Q: What are the two chains, and how does the starting binder sit on its target?
The target, a rhodanese domain protein from Brachyspira: MKKALDLMSKSTNLVLLDVRTPEEYMGGSAPNSINIDVLNTDFKSKIDLLDKNKEYIVYCRSGNRSSIASSIMATNGFLHVYNLQNISYVDFVNAILTNRK
The starting binder, an 83-residue minibinder: SMLEDFLNVAIELREEGVSRKEFYSRMKNVAVFLFPLGLLPELGMSFDEKNMKSDLNRIFDVAQDMIDKGEDVSAEELKRRLQ

This is the structural model for those sequences.
Amino acid sequence: MKKALDLMSKSTNLVLLDVRTPEEYMGGSAPNSINIDVLNTDFKSKIDLLDKNKEYIVYCRSGNRSSIASSIMATNGFLHVYNLQNISYVDFVNAILTNRK
Amino acid sequence: SMLEDFLNVAIELREEGVSRKEFYSRMKNVAVFLFPLGLLPELGMSFDEKNMKSDLNRIFDVAQDMIDKGEDVSAEELKRRLQ
Repeated sequence: MKKALDLMSKSTNLVLLDVRTPEEYMGGSAPNSINIDVLNTDFKSKIDLLDKNKEYIVYCRSGNRSSIASSIMATNGFLHVYNLQNISYVDFVNAILTNRK
Repeated sequence: SMLEDFLNVAIELREEGVSRKEFYSRMKNVAVFLFPLGLLPELGMSFDEKNMKSDLNRIFDVAQDMIDKGEDVSAEELKRRLQ
């Protein structure tokens, strides 16, 4: 959590990547995040369109999907991937909102 | 581990109650990406074109049985039963 908040406060090149389903994403997500469902067939083709030199915070509901996604990204040339493993997106979003006060 | 993350996703899908067809589709998509990461030897599963459906159906059935019986539903226990 602390390292993720530090990255957000210091980086102008940071992308928040939500790897949950579109239905979950529309029901509530981190502000300014993008959604690419790791369980969907098009996951790899969509991440191939991203700038692999940017910094990414990858999150899901419980950490399992984001761990899979970050492993795939690492083997596909992404250089700076921070997996928000073991932290729920609800706790992460609340921490972001609190830190912006 | 990646294997534990994979099995936890399977458990989550069984707890959500998605159809067998949807479970297969979603787990197949992930399995294809994870093939090179060495999941196959630990489970005796190949996840190749010939065996993908039977391998994923077995995971579905075992995970669902654990849930139906009110047993310890964890990736560790699911792995043990698949081995």

A: The binder lays two helices against the target. From helix 1, D5 and N8 hydrogen-bond to the target's S67 and N64, V9 packs on L39 and N64, and E12 forms a salt bridge with R61 and a hydrogen bond to N64. From helix 2, R26 and V30 pack on L39, V30 also reaches I68, and F33 rests on K44 and I72. The side chain of N29 hydrogen-bonds to the backbone of L39. M2, in the loop before helix 1, packs on S67, I68 and S71. So the site has a greasy strip (L39, I68, I72) beside a polar, positively charged edge (N64, R61). All of this is computed: both the complexes and the verdicts on binding come from models, not from experiments.

Q: Take N8D/E12R, two helix 1 mutations beside N64 and R61. How does this mutant fare?

A: It is predicted to be strongly damaging, so the running best is still the starting design. N8 and E12 both hydrogen-bond to N64, and E12 also pairs with R61. The mutant's modelled pose is too uncertain to show what replaces those contacts. A likely problem is charge: R12 puts a positive side chain where a negative one faced the target's arginine.

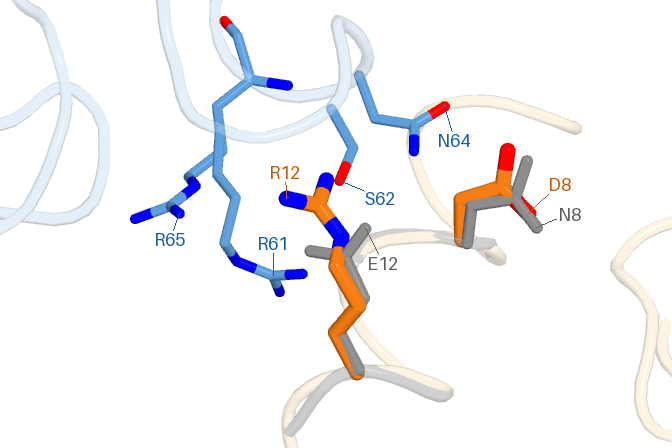
N8D and E12R laid onto the earlier design's pose, near target residues R61, S62, N64 and R65, with old side chains gray, new ones orange and the target's blue. Dashes in these pictures mark polar contacts in a single prediction; the text goes by what most predictions agree on, which may be fewer bonds.

Q: Now N8Q/E12R, which keeps an uncharged amide at position 8. What happens?

A: This mutant is predicted to be damaging, though less severely than the one with D8, and it is not kept. Again the model gives no placement firm enough to read new contacts from. Q8 resembles N8 chemically but is longer. Since R12 is present both times, its clash of charge with R61 may be the shared fault, but neither mutant tests it alone.

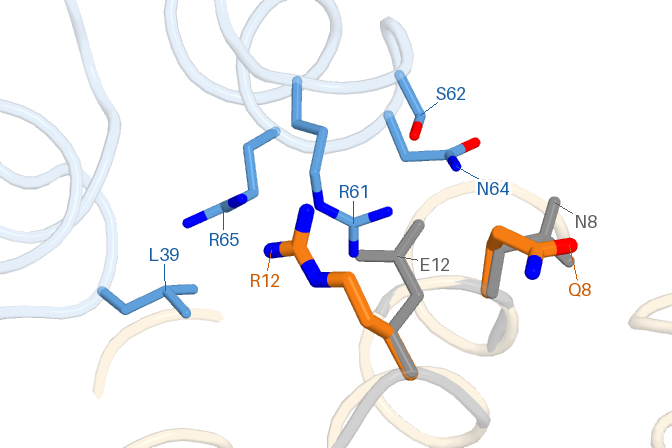
N8Q and E12R laid onto the earlier design's pose, near target residues L39, R61, S62, N64 and R65.

Q: What about N8G/R26L, which removes one side chain and makes another greasy?

A: The pair is predicted to be advantageous, and both mutations carry forward. The contacts do not make this obvious. G8 gives up the hydrogen bond to N64 and hardly reaches it, while L26 has only a slight touch on L39, where R26 packed. D5 swaps its hydrogen bond to S67 for packing, and V9 loses L39. In return, F33 gains T41 and L34 gains I72. Perhaps the smaller glycine lets helix 2 settle more closely, but that is a guess.

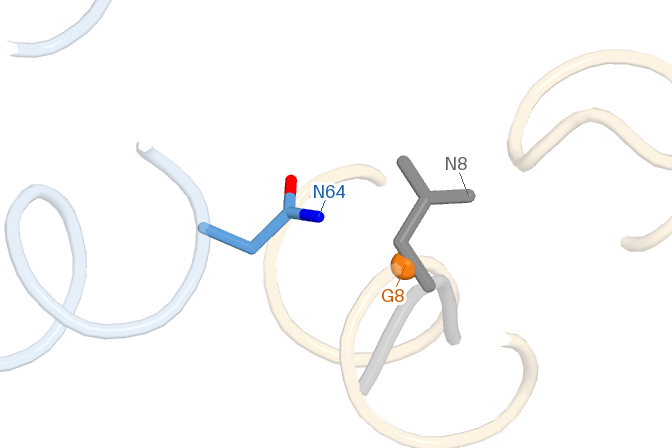
N8G beside target residue N64.

Q: From that running best, consider M2S/E49S, both in loops. What is the verdict?

A: Predicted to be damaging, so M2 and E49 stay. M2 packs on the target's I68, whereas S2 has no lasting contact, and L34 also loses I72. Position 49 has no steady contact before or after. The likelier reason is that a small, polar serine cannot replace methionine's greasy reach, although the two mutations are not separated.

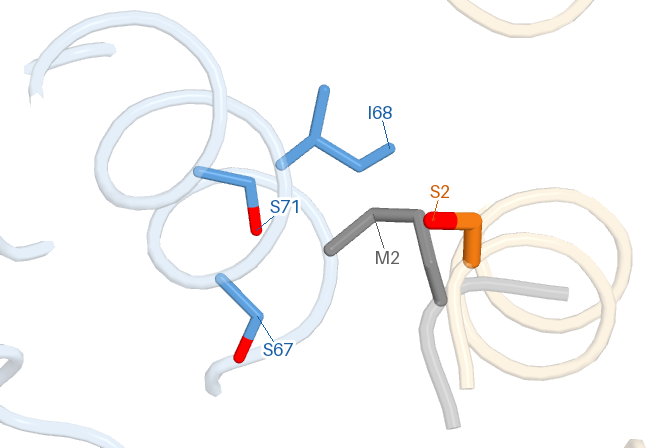
M2S near target residues S67, I68 and S71.

Q: E16Y/L37F puts an aromatic ring on each helix. Does the target accept them?

A: No: the mutant is predicted to be strongly damaging and is set aside. Y16 exchanges a salt bridge with R61 for hydrogen bonds to the target's E24, R61 and R65, and F37 adds S71 to the T75 contact of L37. Elsewhere, though, M2 loses I68, V30 loses L39, and E12 trades its hydrogen bond to N64 for a salt bridge with R65. The bulky rings may gain local contacts at the expense of their neighbors.

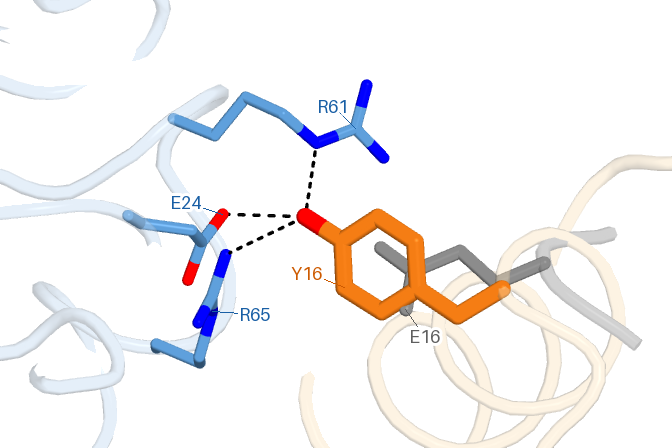
E16Y near target residues E24, R61 and R65.

Q: How about F33M/L34Y, neighbors on helix 2?

A: This mutant is predicted to be damaging, leaving the running best unchanged. F33 packs on T41, F43, K44 and I72, but M33 keeps only F43 and I72. L34 sits on I68 and I72, while Y34 holds I68 and shifts to S71. M2 and D5 both lose I68 as well. Tyrosine's size and polar end may suit the greasy patch less well than leucine does, though M33 could share the blame.

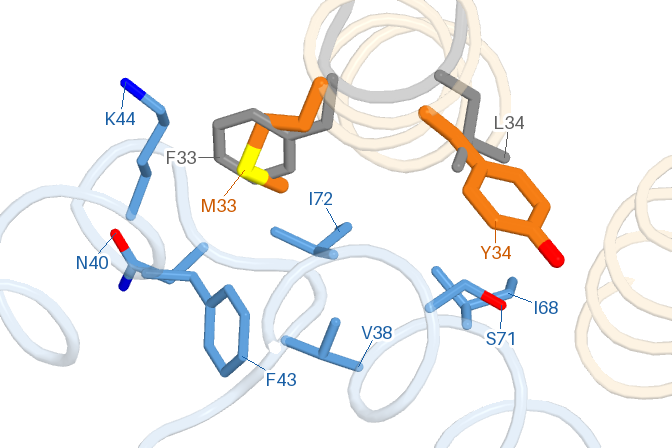
F33M and L34Y near target residues V38, N40, F43, K44, I68, S71 and I72.

Q: E4V/E12I swaps two acidic residues on helix 1 for greasy ones. What follows?

A: The prediction is strongly damaging, and neither mutation is kept. E4 only grazes N64, while E12 holds a salt bridge with R61 and a hydrogen bond to N64. No reliable pose emerges for the mutant. Isoleucine can form neither of E12's interactions, which is a plausible reason for the loss, with E4V as an untested contributor.

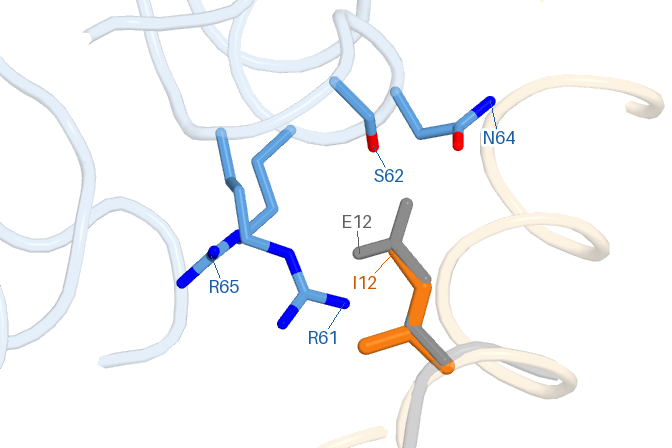
E12I near target residues R61, S62, N64 and R65.

Q: D5E/F33L lengthens one acid and shrinks an aromatic residue. Which way does it go?

A: It is predicted to be advantageous, and the running best now carries E5 and L33. E5 keeps N64 and I68 but gives up S67. L33 keeps K44 and I72 while dropping T41 and F43. Meanwhile M2 gains S67 and V9 regains L39. One reading is that the smaller leucine allows a better overall fit, but D5E may matter just as much.

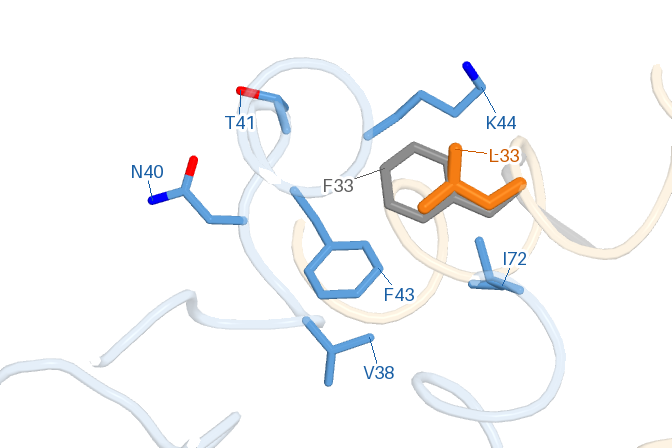
F33L near target residues V38, N40, T41, F43, K44 and I72.

Q: Next, M2L/E12N: one greasy swap and one loss of charge. What is the result?

A: Strongly damaging, as predicted, so M2 and E12 remain. M2 packs on S67, I68 and S71, and E12 now hydrogen-bonds to S62 and N64 besides pairing with R61. The mutant's pose cannot be trusted, so its contacts stay unknown. Asparagine is polar but uncharged, so it cannot keep the salt bridge; M2L may add to the harm.

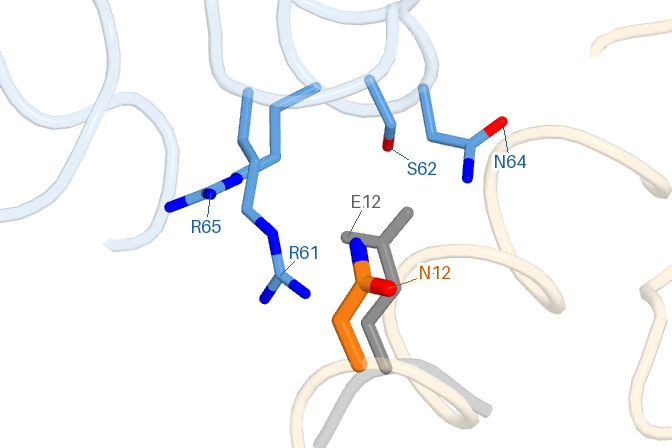
E12N near target residues R61, S62, N64 and R65.

Q: L26R/V30L restores the starting arginine and enlarges a valine, both on helix 2. Does it help?

A: It is predicted to be damaging, and the running best keeps L26 and V30. R26 packs on L39 just as L26 does. L30 keeps L39 and I68 and adds V38, yet N29 loses its packing on N40. The extra bulk of leucine may disturb its neighbor, but the pair leaves that unproven.

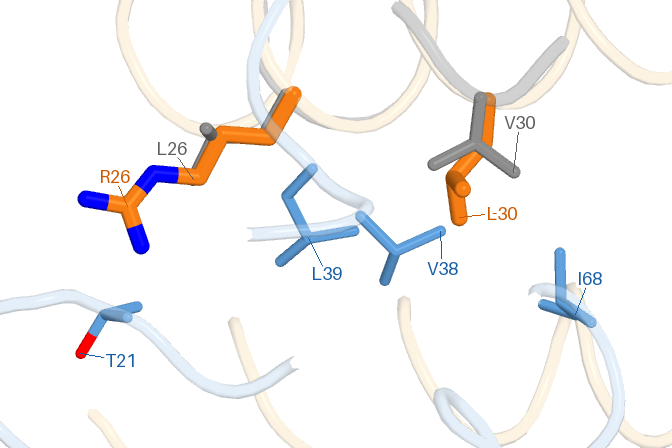
L26R and V30L near target residues T21, V38, L39 and I68.

Q: E5P/L26R brings the same arginine together with a proline in helix 1. What does the prediction say?

A: Advantageous is the predicted verdict, and P5 and R26 both enter the running best. P5 packs on N64 and I68, as E5 does, and adds S67. R26 keeps L39, while M2 loses I68. Proline is often accepted in the first turn of a helix, where position 5 lies, and that may be why it fits. This mutant also shows that R26 can sit in an improved design.

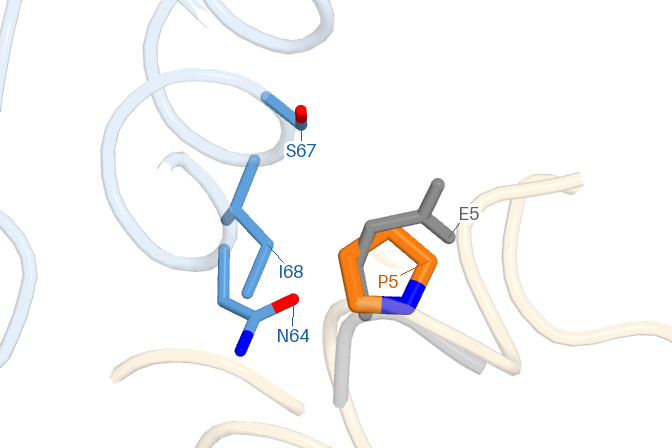
E5P near target residues N64, S67 and I68.

Q: V30I/E49P pairs a modest enlargement with a loop proline. What changes?

A: Very little: the mutant is predicted to be tolerated, with no clear gain, so it is not carried forward. I30 keeps L39 and I68 and adds V38. Position 49 again has no steady contact with the target. Isoleucine is greasy and branched like valine, which probably explains the easy exchange.

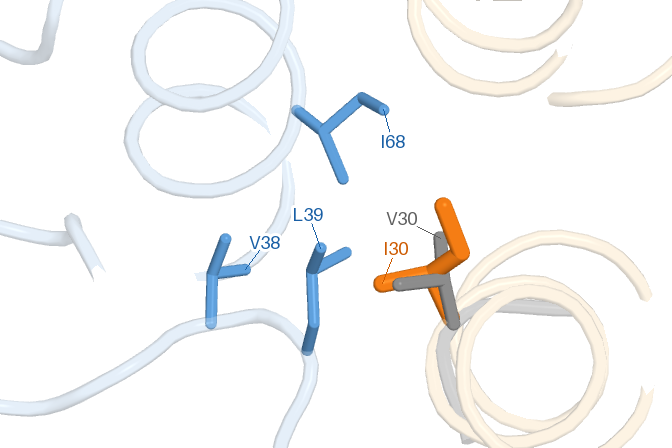
V30I near target residues V38, L39 and I68.

Q: G8D/L34I puts an acid back at position 8 and reshapes a leucine. How does it do?

A: It is predicted to be damaging, and G8 and L34 stay. D8 does pack on N64, which G8 scarcely meets, and V9 gains R65. But I34 keeps only I72 where L34 also covers I68, and P5 loses both N64 and I68. The reduced greasy contact around I68 is a reasonable explanation, without showing which mutation causes it.

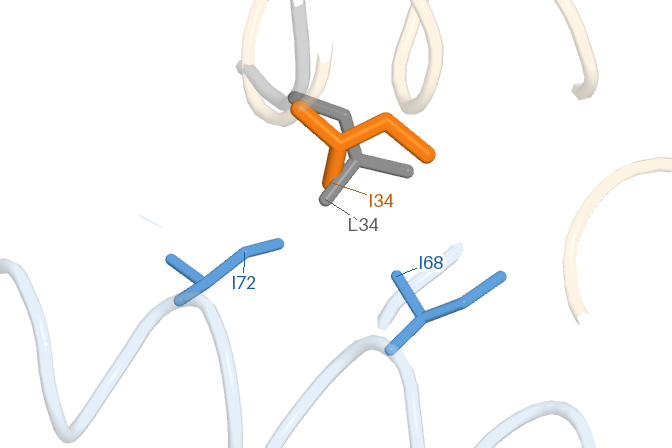
L34I near target residues I68 and I72.

Q: What of V9K/L34M, a lysine in helix 1 and a methionine in helix 2?

A: This one is predicted to be strongly damaging and is dropped. V9 packs on L39 and N64, and L34 on I68 and I72; the mutant's own placement is too doubtful to compare. Lysine's charge is a poor match for a spot that packs on leucine, so V9K is a natural suspect, though not an isolated one.

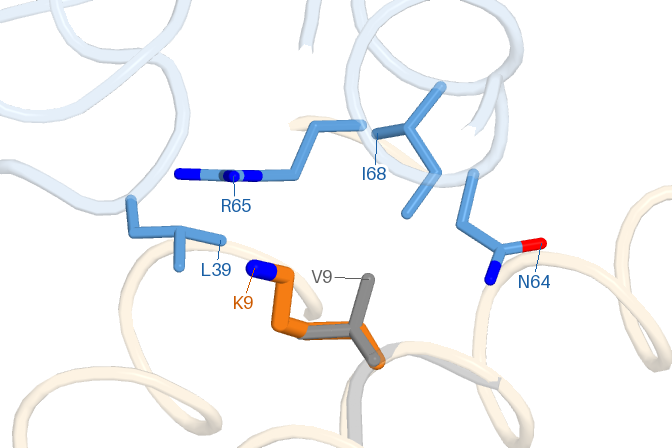
V9K laid onto the earlier design's pose, near target residues L39, N64, R65 and I68.

Q: E12D/L33F shortens the acid and brings back phenylalanine. Is that acceptable?

A: The mutant is predicted to be damaging, so E12 and L33 are retained. Its contacts do not explain why. D12 keeps S62 and N64 and even shows a salt bridge with R61, F33 packs on K44 and I72 just as L33 does, and V9 gains R65.

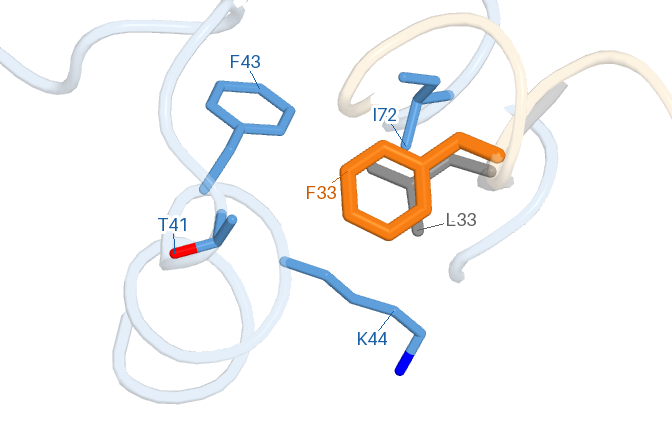
L33F near target residues T41, F43, K44 and I72.

Q: And F6R/L37I, one mutation on each helix?

A: Strongly damaging, by prediction, and neither is kept. F6 only skims I68, while R6 packs on it. I37 loses the T75 contact that L37 makes, and L34 lets go of I68, although L33 picks up F43. The lost greasy contacts on helix 2 may contribute, but they seem modest for so large a drop.

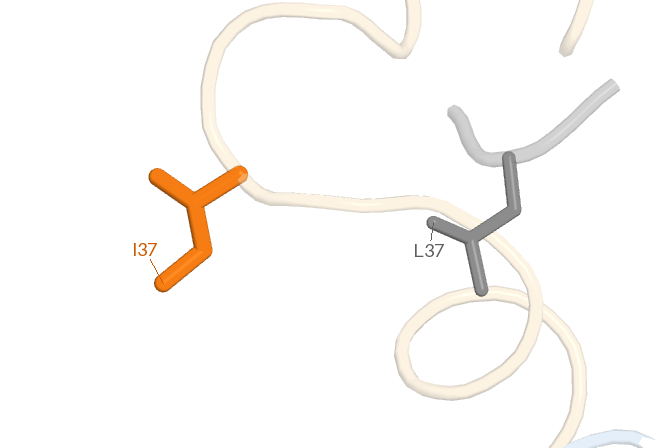
L37I, with the old binder laid onto the new pose and no target residue close enough to be drawn.

Q: P5T/E12D replaces the proline and shortens the acid again. What is the outcome?

A: It is predicted to be strongly damaging, and the running best holds. T5 keeps N64 and I68 but loses S67. D12 keeps its hydrogen bonds to S62 and N64. M2 trades S71 for I68, and E16 gains a salt bridge with R61. These small shifts do not account for the size of the loss.

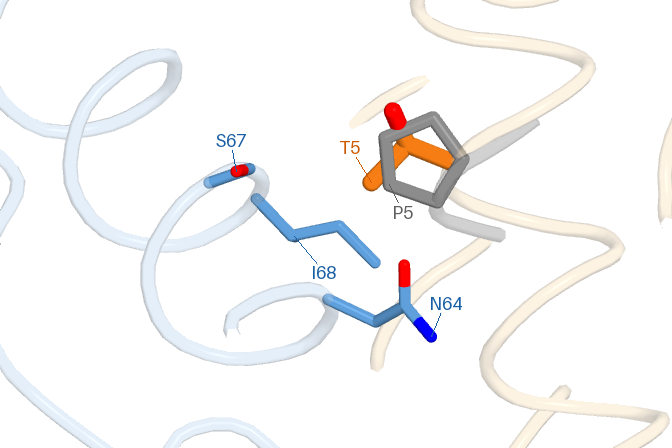
P5T near target residues N64, S67 and I68.

Q: Then V30L/L37Q, both on helix 2. Where does it land?

A: It is predicted to be damaging and is not adopted. L30 holds L39 and I68, as V30 does, but Q37 has no steady contact where L37 packs on T75, and N29 loses N40. Polar glutamine may be a poor stand-in for leucine here, while V30L remains a possible contributor.

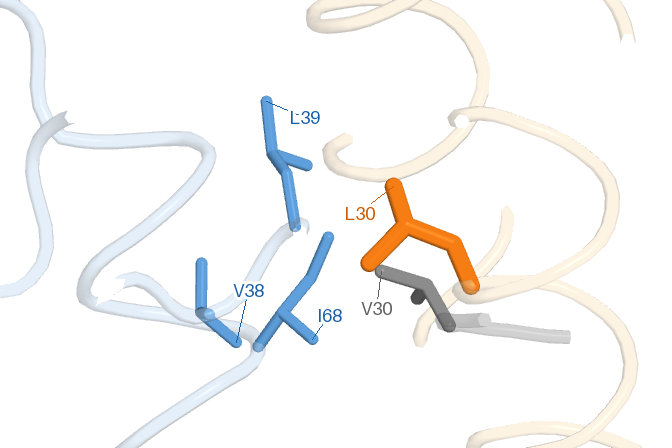
V30L near target residues V38, L39 and I68.

Q: Which design is the overall best, and how does it differ from the start?

A: It is the E5P/L26R mutant, predicted to be strongly advantageous over the starting design. It differs by D5P, N8G and F33L; position 26 went to leucine and came back to arginine.
The final binder: SMLEPFLGVAIELREEGVSRKEFYSRMKNVAVLLFPLGLLPELGMSFDEKNMKSDLNRIFDVAQDMIDKGEDVSAEELKRRLQ

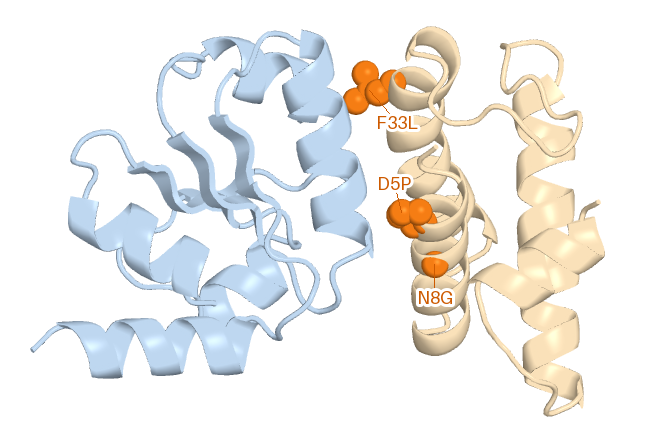
The whole final complex, with the target pale blue, the binder pale orange and the side chains that differ from the start as orange spheres.

Q: What, then, does this target want from a binder?

A: The predictions favor a greasy helix 2. V30 on L39 and I68, L33 on K44 and I72, L34 on I68 and I72, and L37 on T75 form its core. At 30, isoleucine is tolerated, but leucine appears only in damaging mutants. At 33, leucine is favored over phenylalanine in both directions tried, and methionine also loses. No replacement tried at 34 or 37 helps. N29, whose side chain holds the backbone of L39, is never mutated, so its importance is inferred from contacts alone.

On helix 1, keep E12 beside S62, N64 and the positive R61: arginine, isoleucine, asparagine and even aspartate all appear in losing mutants. Favor a small, greasy valine at 9 over lysine, glycine at 8 over the larger polar residues tried, and proline at 5 over threonine. M2 is also worth keeping, since serine and leucine both lose there. Position 26 is more forgiving, as leucine and arginine each appear in improved designs.

Avoid placing positive charge opposite R61, polar groups against the greasy strip, or extra bulk just because it adds a contact. Every mutant here combines two mutations, so these are leanings for single positions, not proofs.